# Shaping a nanobody against the HicA toxin

The target is HicA from Bacteroidota, the toxin of a toxin-antitoxin pair. Its binding site combines helical surface, a short strand and an acidic loop.

Target sequence: MIKNTSIFLSKVEDIFSEAGYTLRYEKGNFKAGYCLLKDTKVVIVNKYFNTENRIHCLIDLIKALEIDPKRLSEKSQKLLNEIFN

Starting nanobody sequence: EVQLVESGGGLVEAGGSLRLSCVASGLTPEGYATAWFRQVPGQEREFVSHISGTGRLTYYADSVKGRFTISRDNAKNAMYLQMNELKPDDTAVYYCAAYVLSLGGGGVYFVRTFWGQGTQVTVSS

Backbone model:
Amino acid sequence: MIKNTSIFLSKVEDIFSEAGYTLRYEKGNFKAGYCLLKDTKVVIVNKYFNTENRIHCLIDLIKALEIDPKRLSEKSQKLLNEIFN
Amino acid sequence: EVQLVESGGGLVEAGGSLRLSCVASGLTPEGYATAWFRQVPGQEREFVSHISGTGRLTYYADSVKGRFTISRDNAKNAMYLQMNELKPDDTAVYYCAAYVLSLGGGGVYFVRTFWGQGTQVTVSS
């Protein structure tokens, strides 16, 4: 299910872009997996995370957020369903 | 203090039905997504179903599609799993989980996952 490759990370990032989020990688004094969400639809991921940790952080956010699949491309809808299984 | 309390498990014959409940305290209704997982001793937890905070989005594992229905009642801060057409393979401890966006230092939110203590479902043939 979860693949720890840069190609897979790019596809997960596409879900956020298509859902209207701005995704940024920032240096910061975060605990592992910090992401900023509130009113502005901005997701911030710790820039020092490797590909695996970036993927896991974004997947955790997908499970916690209310991402409308109707706004996603067919490819991203399929990936969204795979993330929950 | 966040707490999730499952209930509704028990012994049921194959083909029967059960309704599991998960009542949350210490969380704002609609402010968290929830899921049901199940686990047989010696095996990893298996995803069963997921429902978003508003209740608008639901997901099911292939093994339970068409038989199980997840729902929530945000007025009661409660989540439910209606299990129909139960099979012996559904025998497990069922856990509810909540995915919560928590404000950390510096105004950054992160996801915390909270788990209940589980409720046993046993399906006899």
């Amino acid at each position: 299910m979860i693949k720890n490759t840069s190609i897979f990370l790019s596809k997960v990032e596409d879900i956020f872009s298509e859902a209207g989020y701005t995704l940024r990688y920032e240096k910061g004094n975060f605990k592992a997996g910090y992401c900023l969400l509130k009113d502005t639809k901005v997701v911030i991921v710790n820039k020092y995370f490797n590909t695996e940790n970036r993927i896991h952080c974004l997947i955790d956010l997908i499970k916690a957020l209310e991402i409308d699949p109707k706004r996603l491309s067919e490819k991203s809808q399929k990936l969204l369903n795979e993330i929950f299984n | 203090e966040v707490q999730l309390v499952e209930s509704g498990g028990g012994l049921v014959e194959a083909g029967g039905s059960l309704r599991l409940s998960c009542v949350a305290s210490g969380l704002t209704p609609e402010g968290y997504a929830t899921a049901w997982f199940r686990q047989v001793p010696g095996q990893e937890r298996e995803f069963v179903s997921h429902i978003s905070g508003t209740g608008r989005l639901t997901y099911y594992a292939d093994s339970v599609k068409g038989r199980f229905t997840i729902s929530r009642d945000n007025a009661k801060n409660a989540m439910y799993l209606q299990m129909n057409e139960l099979k012996p393979d559904d025998t497990a401890v069922y856990y509810c989980a909540a995915y919560v966006l928590s404000l950390g230092g510096g105004g950054v939110y992160f996801v915390r996952t909270f788990w209940g203590q589980g409720t046993q479902v046993t399906v006899s043939s």

Residues are numbered sequentially along each chain, not by an antibody scheme. At the start, the binder's CDR2 loop meets target K63, E66, P69 and F84, while its CDR3 loop rests against target C35, D60, L61, K63 and A64. Every structure and binding outcome here comes from computation, not measurement. Each mutant is built on the best design so far, called the template.

Mutant 1. T54->V replaces a CDR2 threonine that hydrogen-bonds to target E66 through both backbone and side chain. The mutant is predicted to perform far worse than the template. Valine keeps the backbone bond but cannot make the other, and binder H50 and S52 lose some packing. Since the two side chains are similar in shape, the missing hydroxyl is the likely cause.

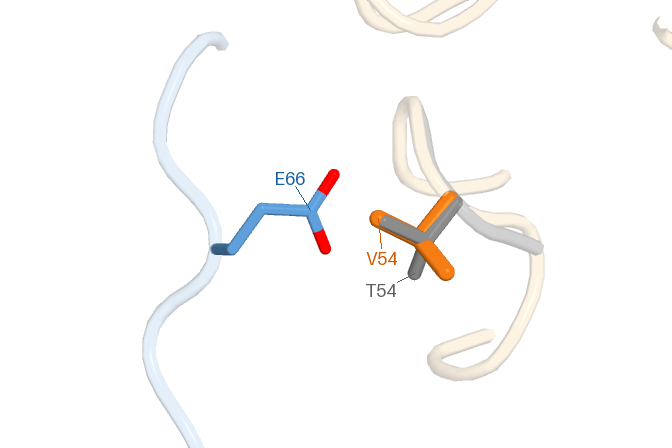
T54->V beside target E66, with the old side chain gray, the new one orange and the target blue. The close-ups each come from a single predicted structure, whose polar contacts are dashed; the text goes by what most predictions agree on, which may be fewer bonds.

Mutant 2. S52->N/Y99->L/Y109->N/F110->I changes a CDR2 serine bonded to target E66 and three CDR3 aromatics: Y99 lies against target K63 and A64, while Y109 and F110 graze target Y34 and G33. The variant is expected to associate much less readily. It has no reliable modelled pose, so contacts cannot identify the damaging replacement.

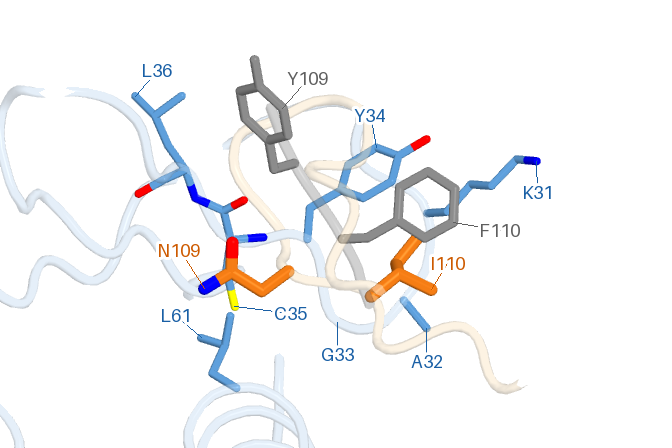
Y109->N/F110->I laid onto the earlier pose, near target G33, Y34 and C35.

Mutant 3. T54->S/V100->A/V108->L/V111->P alters the threonine bonded to target E66 and three CDR3 valines. V100 has no steady contact, V108 meets target C35, and V111 covers target D60, L61 and A64. Together they improve the predicted grip, and this becomes the template. S54 keeps both hydrogen bonds, consistent with the hydroxyl mattering. On the target, A100 brushes A64, L108 still meets C35, and P111 retains D60 and L61. Some contacts disappear elsewhere, leaving the gain without a clear explanation.

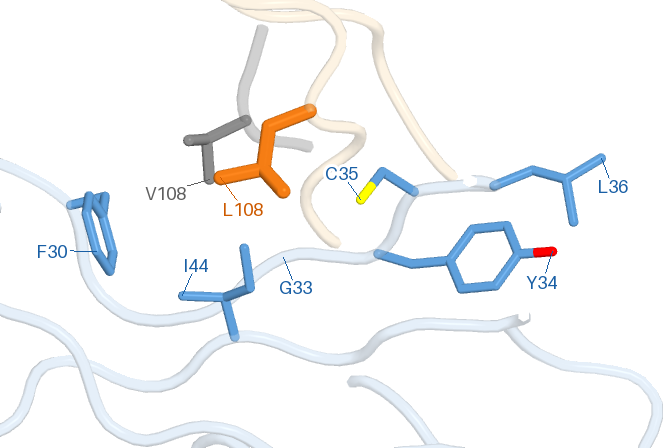
V108->L near target F30, C35 and I44.

Mutant 4. S54->Y/A100->D/F110->L replaces the serine bonded to target E66, the alanine beside target A64, and a ring skimming target A32 and G33. This form is computed to perform far worse, with no dependable pose. Tyrosine probably holds its hydroxyl too far out to mimic serine, and aspartate may be unwelcome near an acidic site.

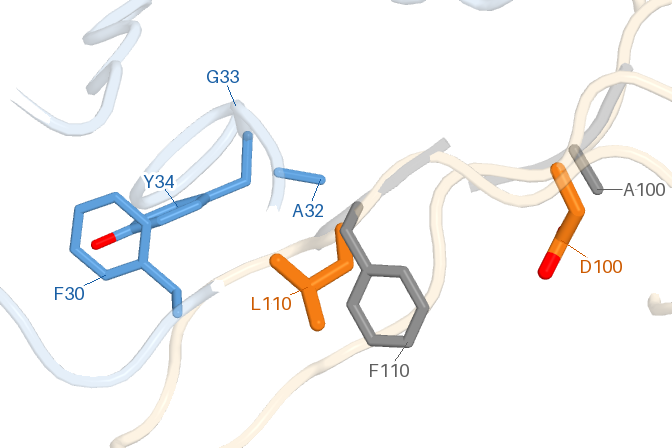
A100->D/F110->L, shown with target F30, A32, G33 and Y34.

Mutant 5. Y59->D/L101->F/L108->P/Y109->K changes a CDR2 tyrosine lying on target N81 and F84, leucines touching target A64 and C35, and a CDR3 tyrosine whose backbone now bonds to that of target Y34. Predicted association falls sharply, and no trustworthy pose emerges. Putting a charge against the target's F84 ring could be costly, as could constraining the binder's loop with another proline.

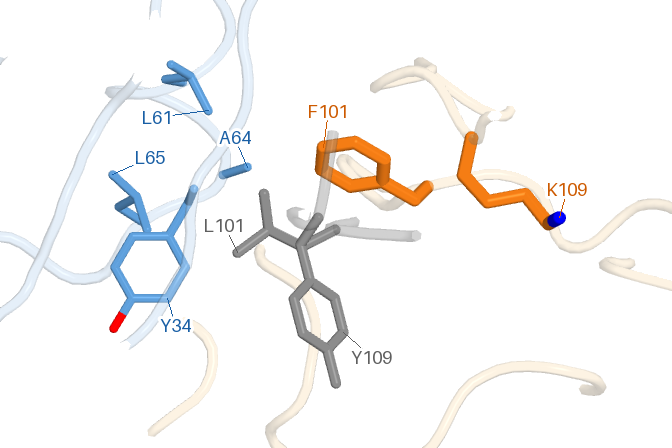
L101->F/Y109->K overlaid on the earlier pose, with target Y34, L61, A64 and L65.

Mutant 6. H50->Q/L57->H/Y59->F/L108->I alters three CDR2 residues that together cover target P69, N81 and F84, plus the leucine on target C35. The modelled grip loosens greatly. Q50 bonds to the backbone of target K63, H57 meets target D68 and P69, and F59 covers target P69, L80 and F84. However, I108 only grazes target Y34, and binder R56 loses its salt bridge to target E66. These losses may outweigh the new contacts.

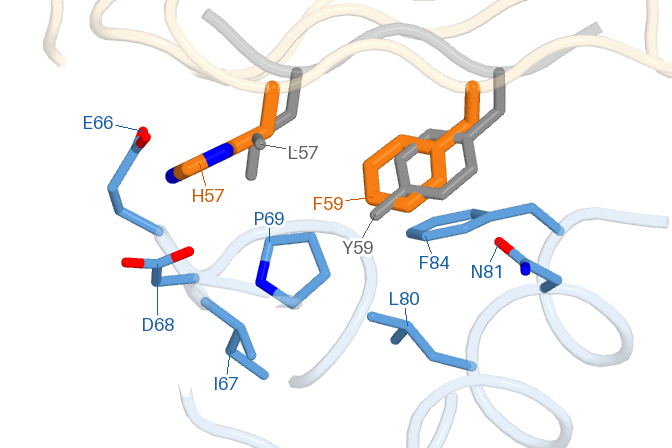
L57->H/Y59->F among target D68, P69, L80 and F84.

Mutant 7. S102->L replaces a CDR3 serine with no steady target contact. The mutant is predicted to perform better and becomes the template. Leucine makes no steady contact either, so although the gain belongs to this one replacement, the contacts do not explain it.

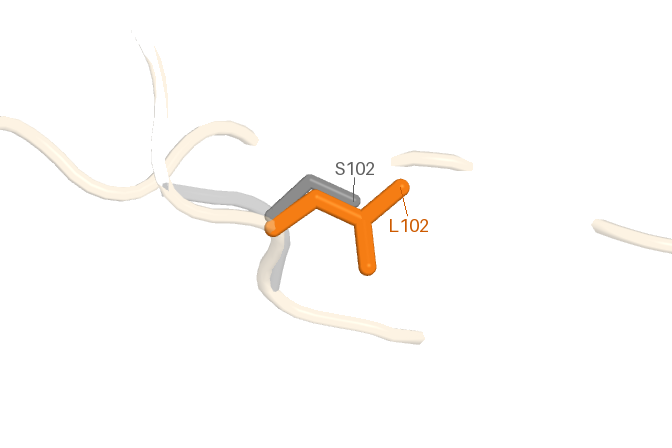
S102->L, with no target residue close enough to draw.

Mutant 8. S52->Y/G53->L/L57->D/Y59->F reworks CDR2, where S52 bonds to target E66, G53 brushes it, L57 meets target P69, and Y59 covers target N81 and F84. The variant is expected to associate far less readily. Y52 gains packing but loses the hydrogen bond, and binder R56 loses its salt bridge. D57 pairs with target K70 yet sits near the like charges of target E66 and D68. A backbone bond from L53 and packing by F59 apparently cannot offset this poorer match to the acidic loop.

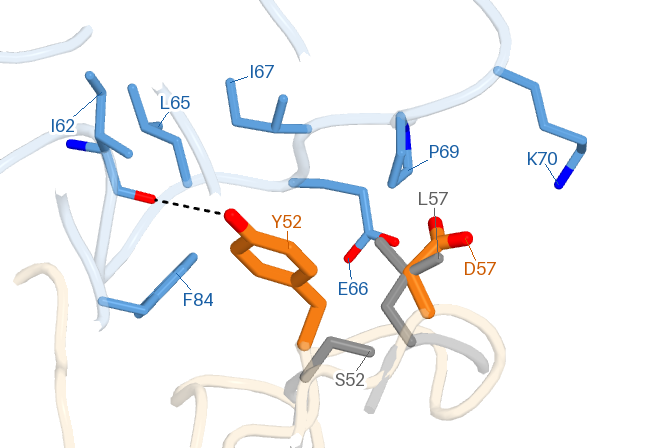
S52->Y/L57->D near target L65, E66, P69 and K70.

Mutant 9. Y99->K/G107->V/Y109->M/F110->V reworks CDR3. Y99 rests on target K63 and A64, G107 grazes target C35, Y109 pairs with target Y34, and F110 covers target F30, A32 and G33. The predicted grip loosens. K99 keeps its neighbours and adds a salt bridge to target D60, while V107 and M109 bond to the backbones of target K38 and L36, and V110 loses steady contact. The loop seems to shift along the target strand into a less favorable alignment.

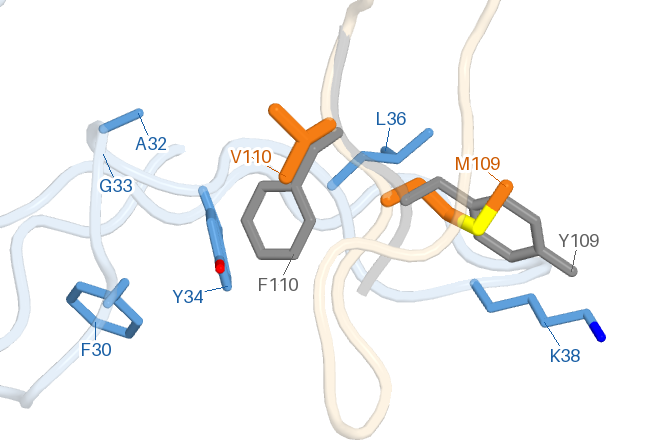
Y109->M/F110->V with target F30, Y34, L36 and K38.

Mutant 10. R56->Y/Y99->T/L108->N replaces the arginine paired with target E66, the ring on target K63 and A64, and the leucine against target C35 and I44. Computed performance is far below the template's, and the pose is uncertain. Losing a positive charge and two sizeable packing groups plausibly weakens several parts of the interface at once.

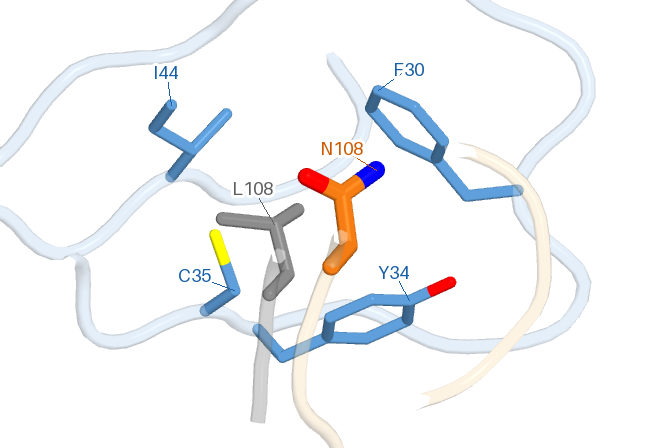
L108->N near target F30, Y34, C35 and I44.

Mutant 11. G53->Q adds a side chain to a CDR2 glycine that lightly touches target E66. The variant is predicted to associate about as readily as the template, which stays unchanged. Glutamine bonds to the backbone of target A64 and leans on E66, perhaps gaining only enough to pay for ordering a flexible side chain.

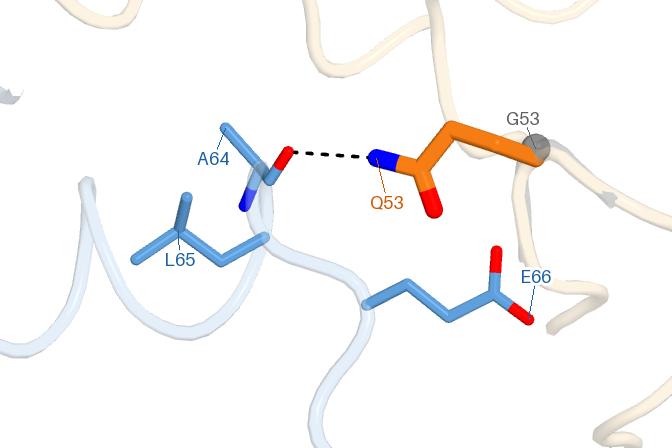
G53->Q beside target A64, L65 and E66.

Mutant 12. R56->S/L57->D/L101->W/P111->I changes the binder's partners for target E66, P69, the A64 and L65 pair, and the D60 and L61 pair, respectively. The modelled grip becomes much weaker, with no convincing pose. CDR2 turns more negative beside an acidic loop, and the larger CDR3 residues may crowd the target helix, though neither effect is isolated.

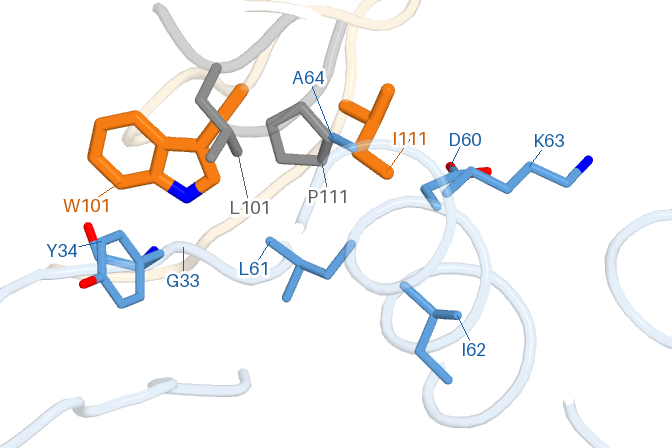
L101->W/P111->I placed on the earlier pose, near target D60, L61 and A64.

Mutant 13. S52->R/L57->I/A100->M/L108->V replaces the serine bonded to target E66, the leucine on target P69, the alanine grazing target A64, and the leucine against target C35 and I44. This form is predicted to perform far worse and cannot be placed reliably. Arginine complements glutamate in charge, but may be too long for the space serine occupies.

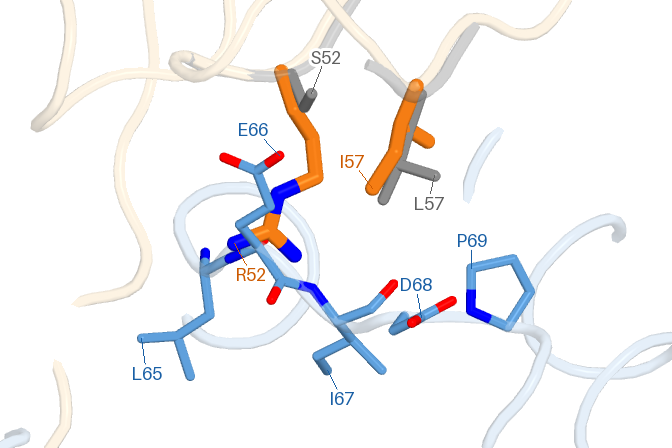
S52->R/L57->I superimposed on the earlier pose, beside target E66, D68 and P69.

Mutant 14. P29->G/R56->K/L57->N changes a CDR1 proline without steady contact, the arginine paired with target E66, and the leucine on target P69. The variant is expected to associate more readily and becomes the template. K56 gives up the salt bridge, but N57 bonds to target E66 and the backbone of I67 while still touching P69. Binder Y59 also bonds to that backbone, and binder A33 reaches target A64. Neutral hydrogen bonding from N57 is a plausible contributor, although the three replacements share the credit.

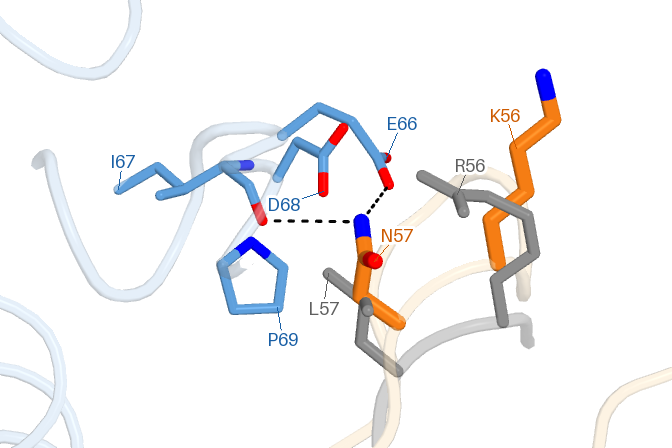
R56->K/L57->N along target E66, I67, D68 and P69.

Mutant 15. Y99->L replaces only the CDR3 ring lying against target K63 and A64. The predicted grip loosens. Leucine touches the same two residues, but binder A33 leaves target A64, and binder Y59 trades its bond to target I67 for contact with N81. The broader tyrosine may help seat the whole nanobody.

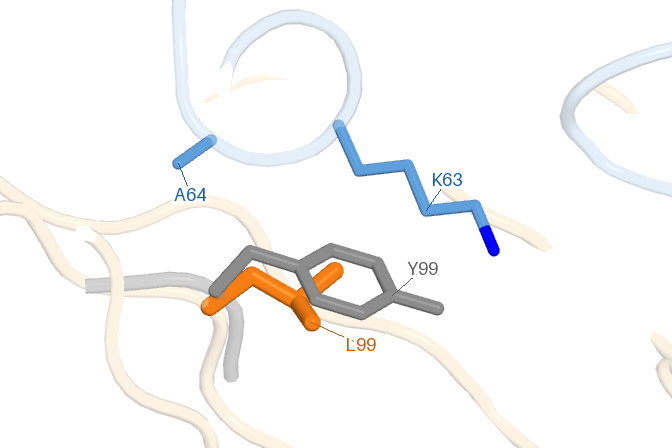
Y99->L against target K63 and A64.

Mutant 16. T28->A/G53->Q/Y59->W/F110->V spans all three CDRs. T28 has no steady contact, and the G53 backbone bonds to target E66. Y59 bonds to target I67 and covers P69, L80 and F84, while F110 meets target F30, A32 and G33. This form is computed to perform better and becomes the template. Q53 keeps the backbone bond, W59 keeps the packing without the hydrogen bond, V110 only skims target A32, and binder H50 regains target K63. Tryptophan may fill the hydrophobic patch more fully, but it is not tested alone.

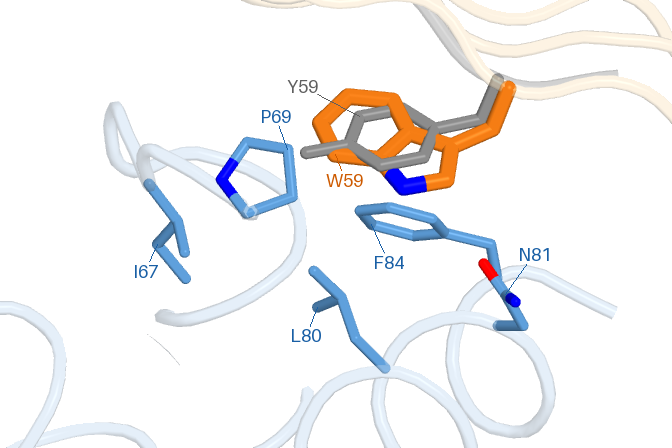
Y59->W among target I67, P69, L80 and F84.

Mutant 17. L101->D/G107->E/V110->A/P111->Y changes the CDR3 leucine on target A64 and L65, two residues grazing the target strand, and the proline on target D60 and L61. The variant is predicted to associate far less readily, with no reliable pose. Two new acids near largely nonpolar surface, and a bulky ring in place of compact proline, are plausible liabilities.

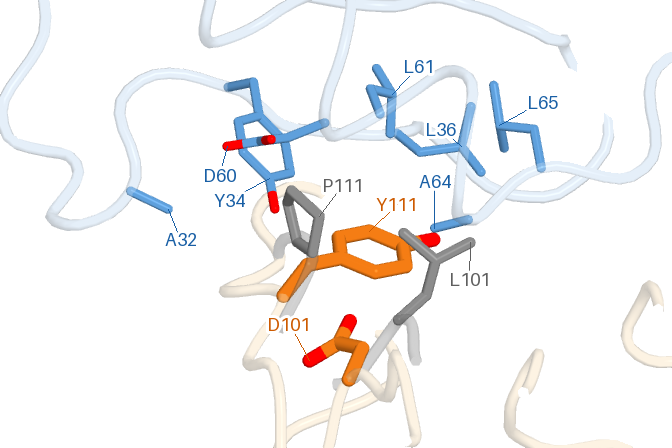
L101->D/P111->Y with target D60, L61, A64 and L65.

Mutant 18. S52->N/W59->V/P111->L replaces the serine bonded to target E66, the tryptophan spanning target P69, L80 and F84, and the proline on target D60 and L61. The modelled grip loosens greatly. N52 still bonds to target E66, but binder N57 no longer does. V59 reaches only target F84, while L111 keeps proline's partners. Reduced hydrophobic coverage and a disturbed hydrogen-bond network are the likely costs.

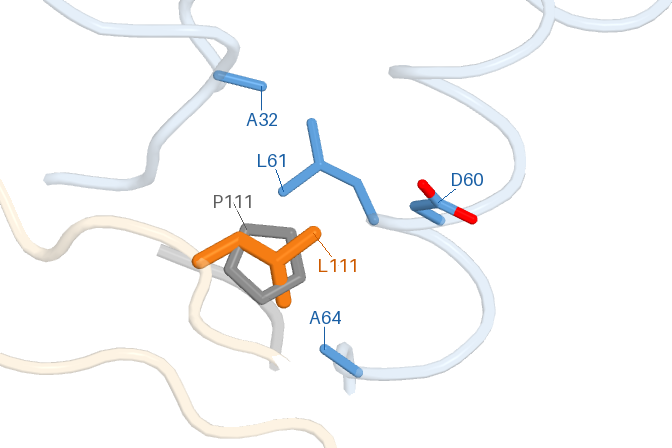
P111->L near target A32, D60, L61 and A64.

The best design is mutant 16, which has a confidently modelled interface and is predicted to bind far better than the start. It carries T28->A/P29->G/G53->Q/T54->S/R56->K/L57->N/Y59->W/V100->A/S102->L/V108->L/F110->V/V111->P.

Final sequence: EVQLVESGGGLVEAGGSLRLSCVASGLAGEGYATAWFRQVPGQEREFVSHISQSGKNTWYADSVKGRFTISRDNAKNAMYLQMNELKPDDTAVYYCAAYALLLGGGGLYVPRTFWGQGTQVTVSS

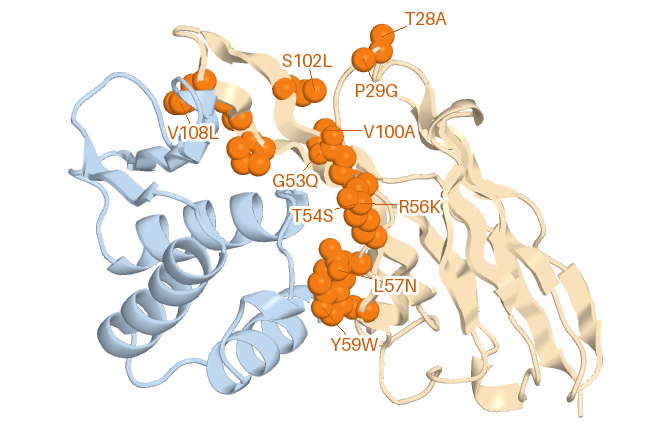
The whole final complex, with the target pale blue, the binder pale orange and side chains that differ from the start as orange spheres.

The predictions favor surrounding target E66 with small, neutral hydrogen-bond donors: serine at binder positions 52 and 54 and asparagine at 57, supported by backbone bonds from 53 and 54. The hydroxyl at 54 has the most direct evidence, while the salt bridge from 56 appears dispensable. Next door, the target's P69, L80 and F84 patch suits a large aromatic at binder position 59, with binder F47 and H50 also resting on the target's F84.

In CDR3, the predictions favor tyrosine at 99, leucine at 101 and proline at 111 against the target helix. Binder L108 covers target F30, G33 and C35, while binder Y109 pairs its backbone with target Y34.

They disfavor losing the hydroxyl at binder position 54 or the ring at 99. With less certainty, because these replacements come in groups, they also disfavor enlarging 52, shrinking 59, adding bulk at 101 or 111, replacing leucine at 108, and bringing acidic side chains to this interface.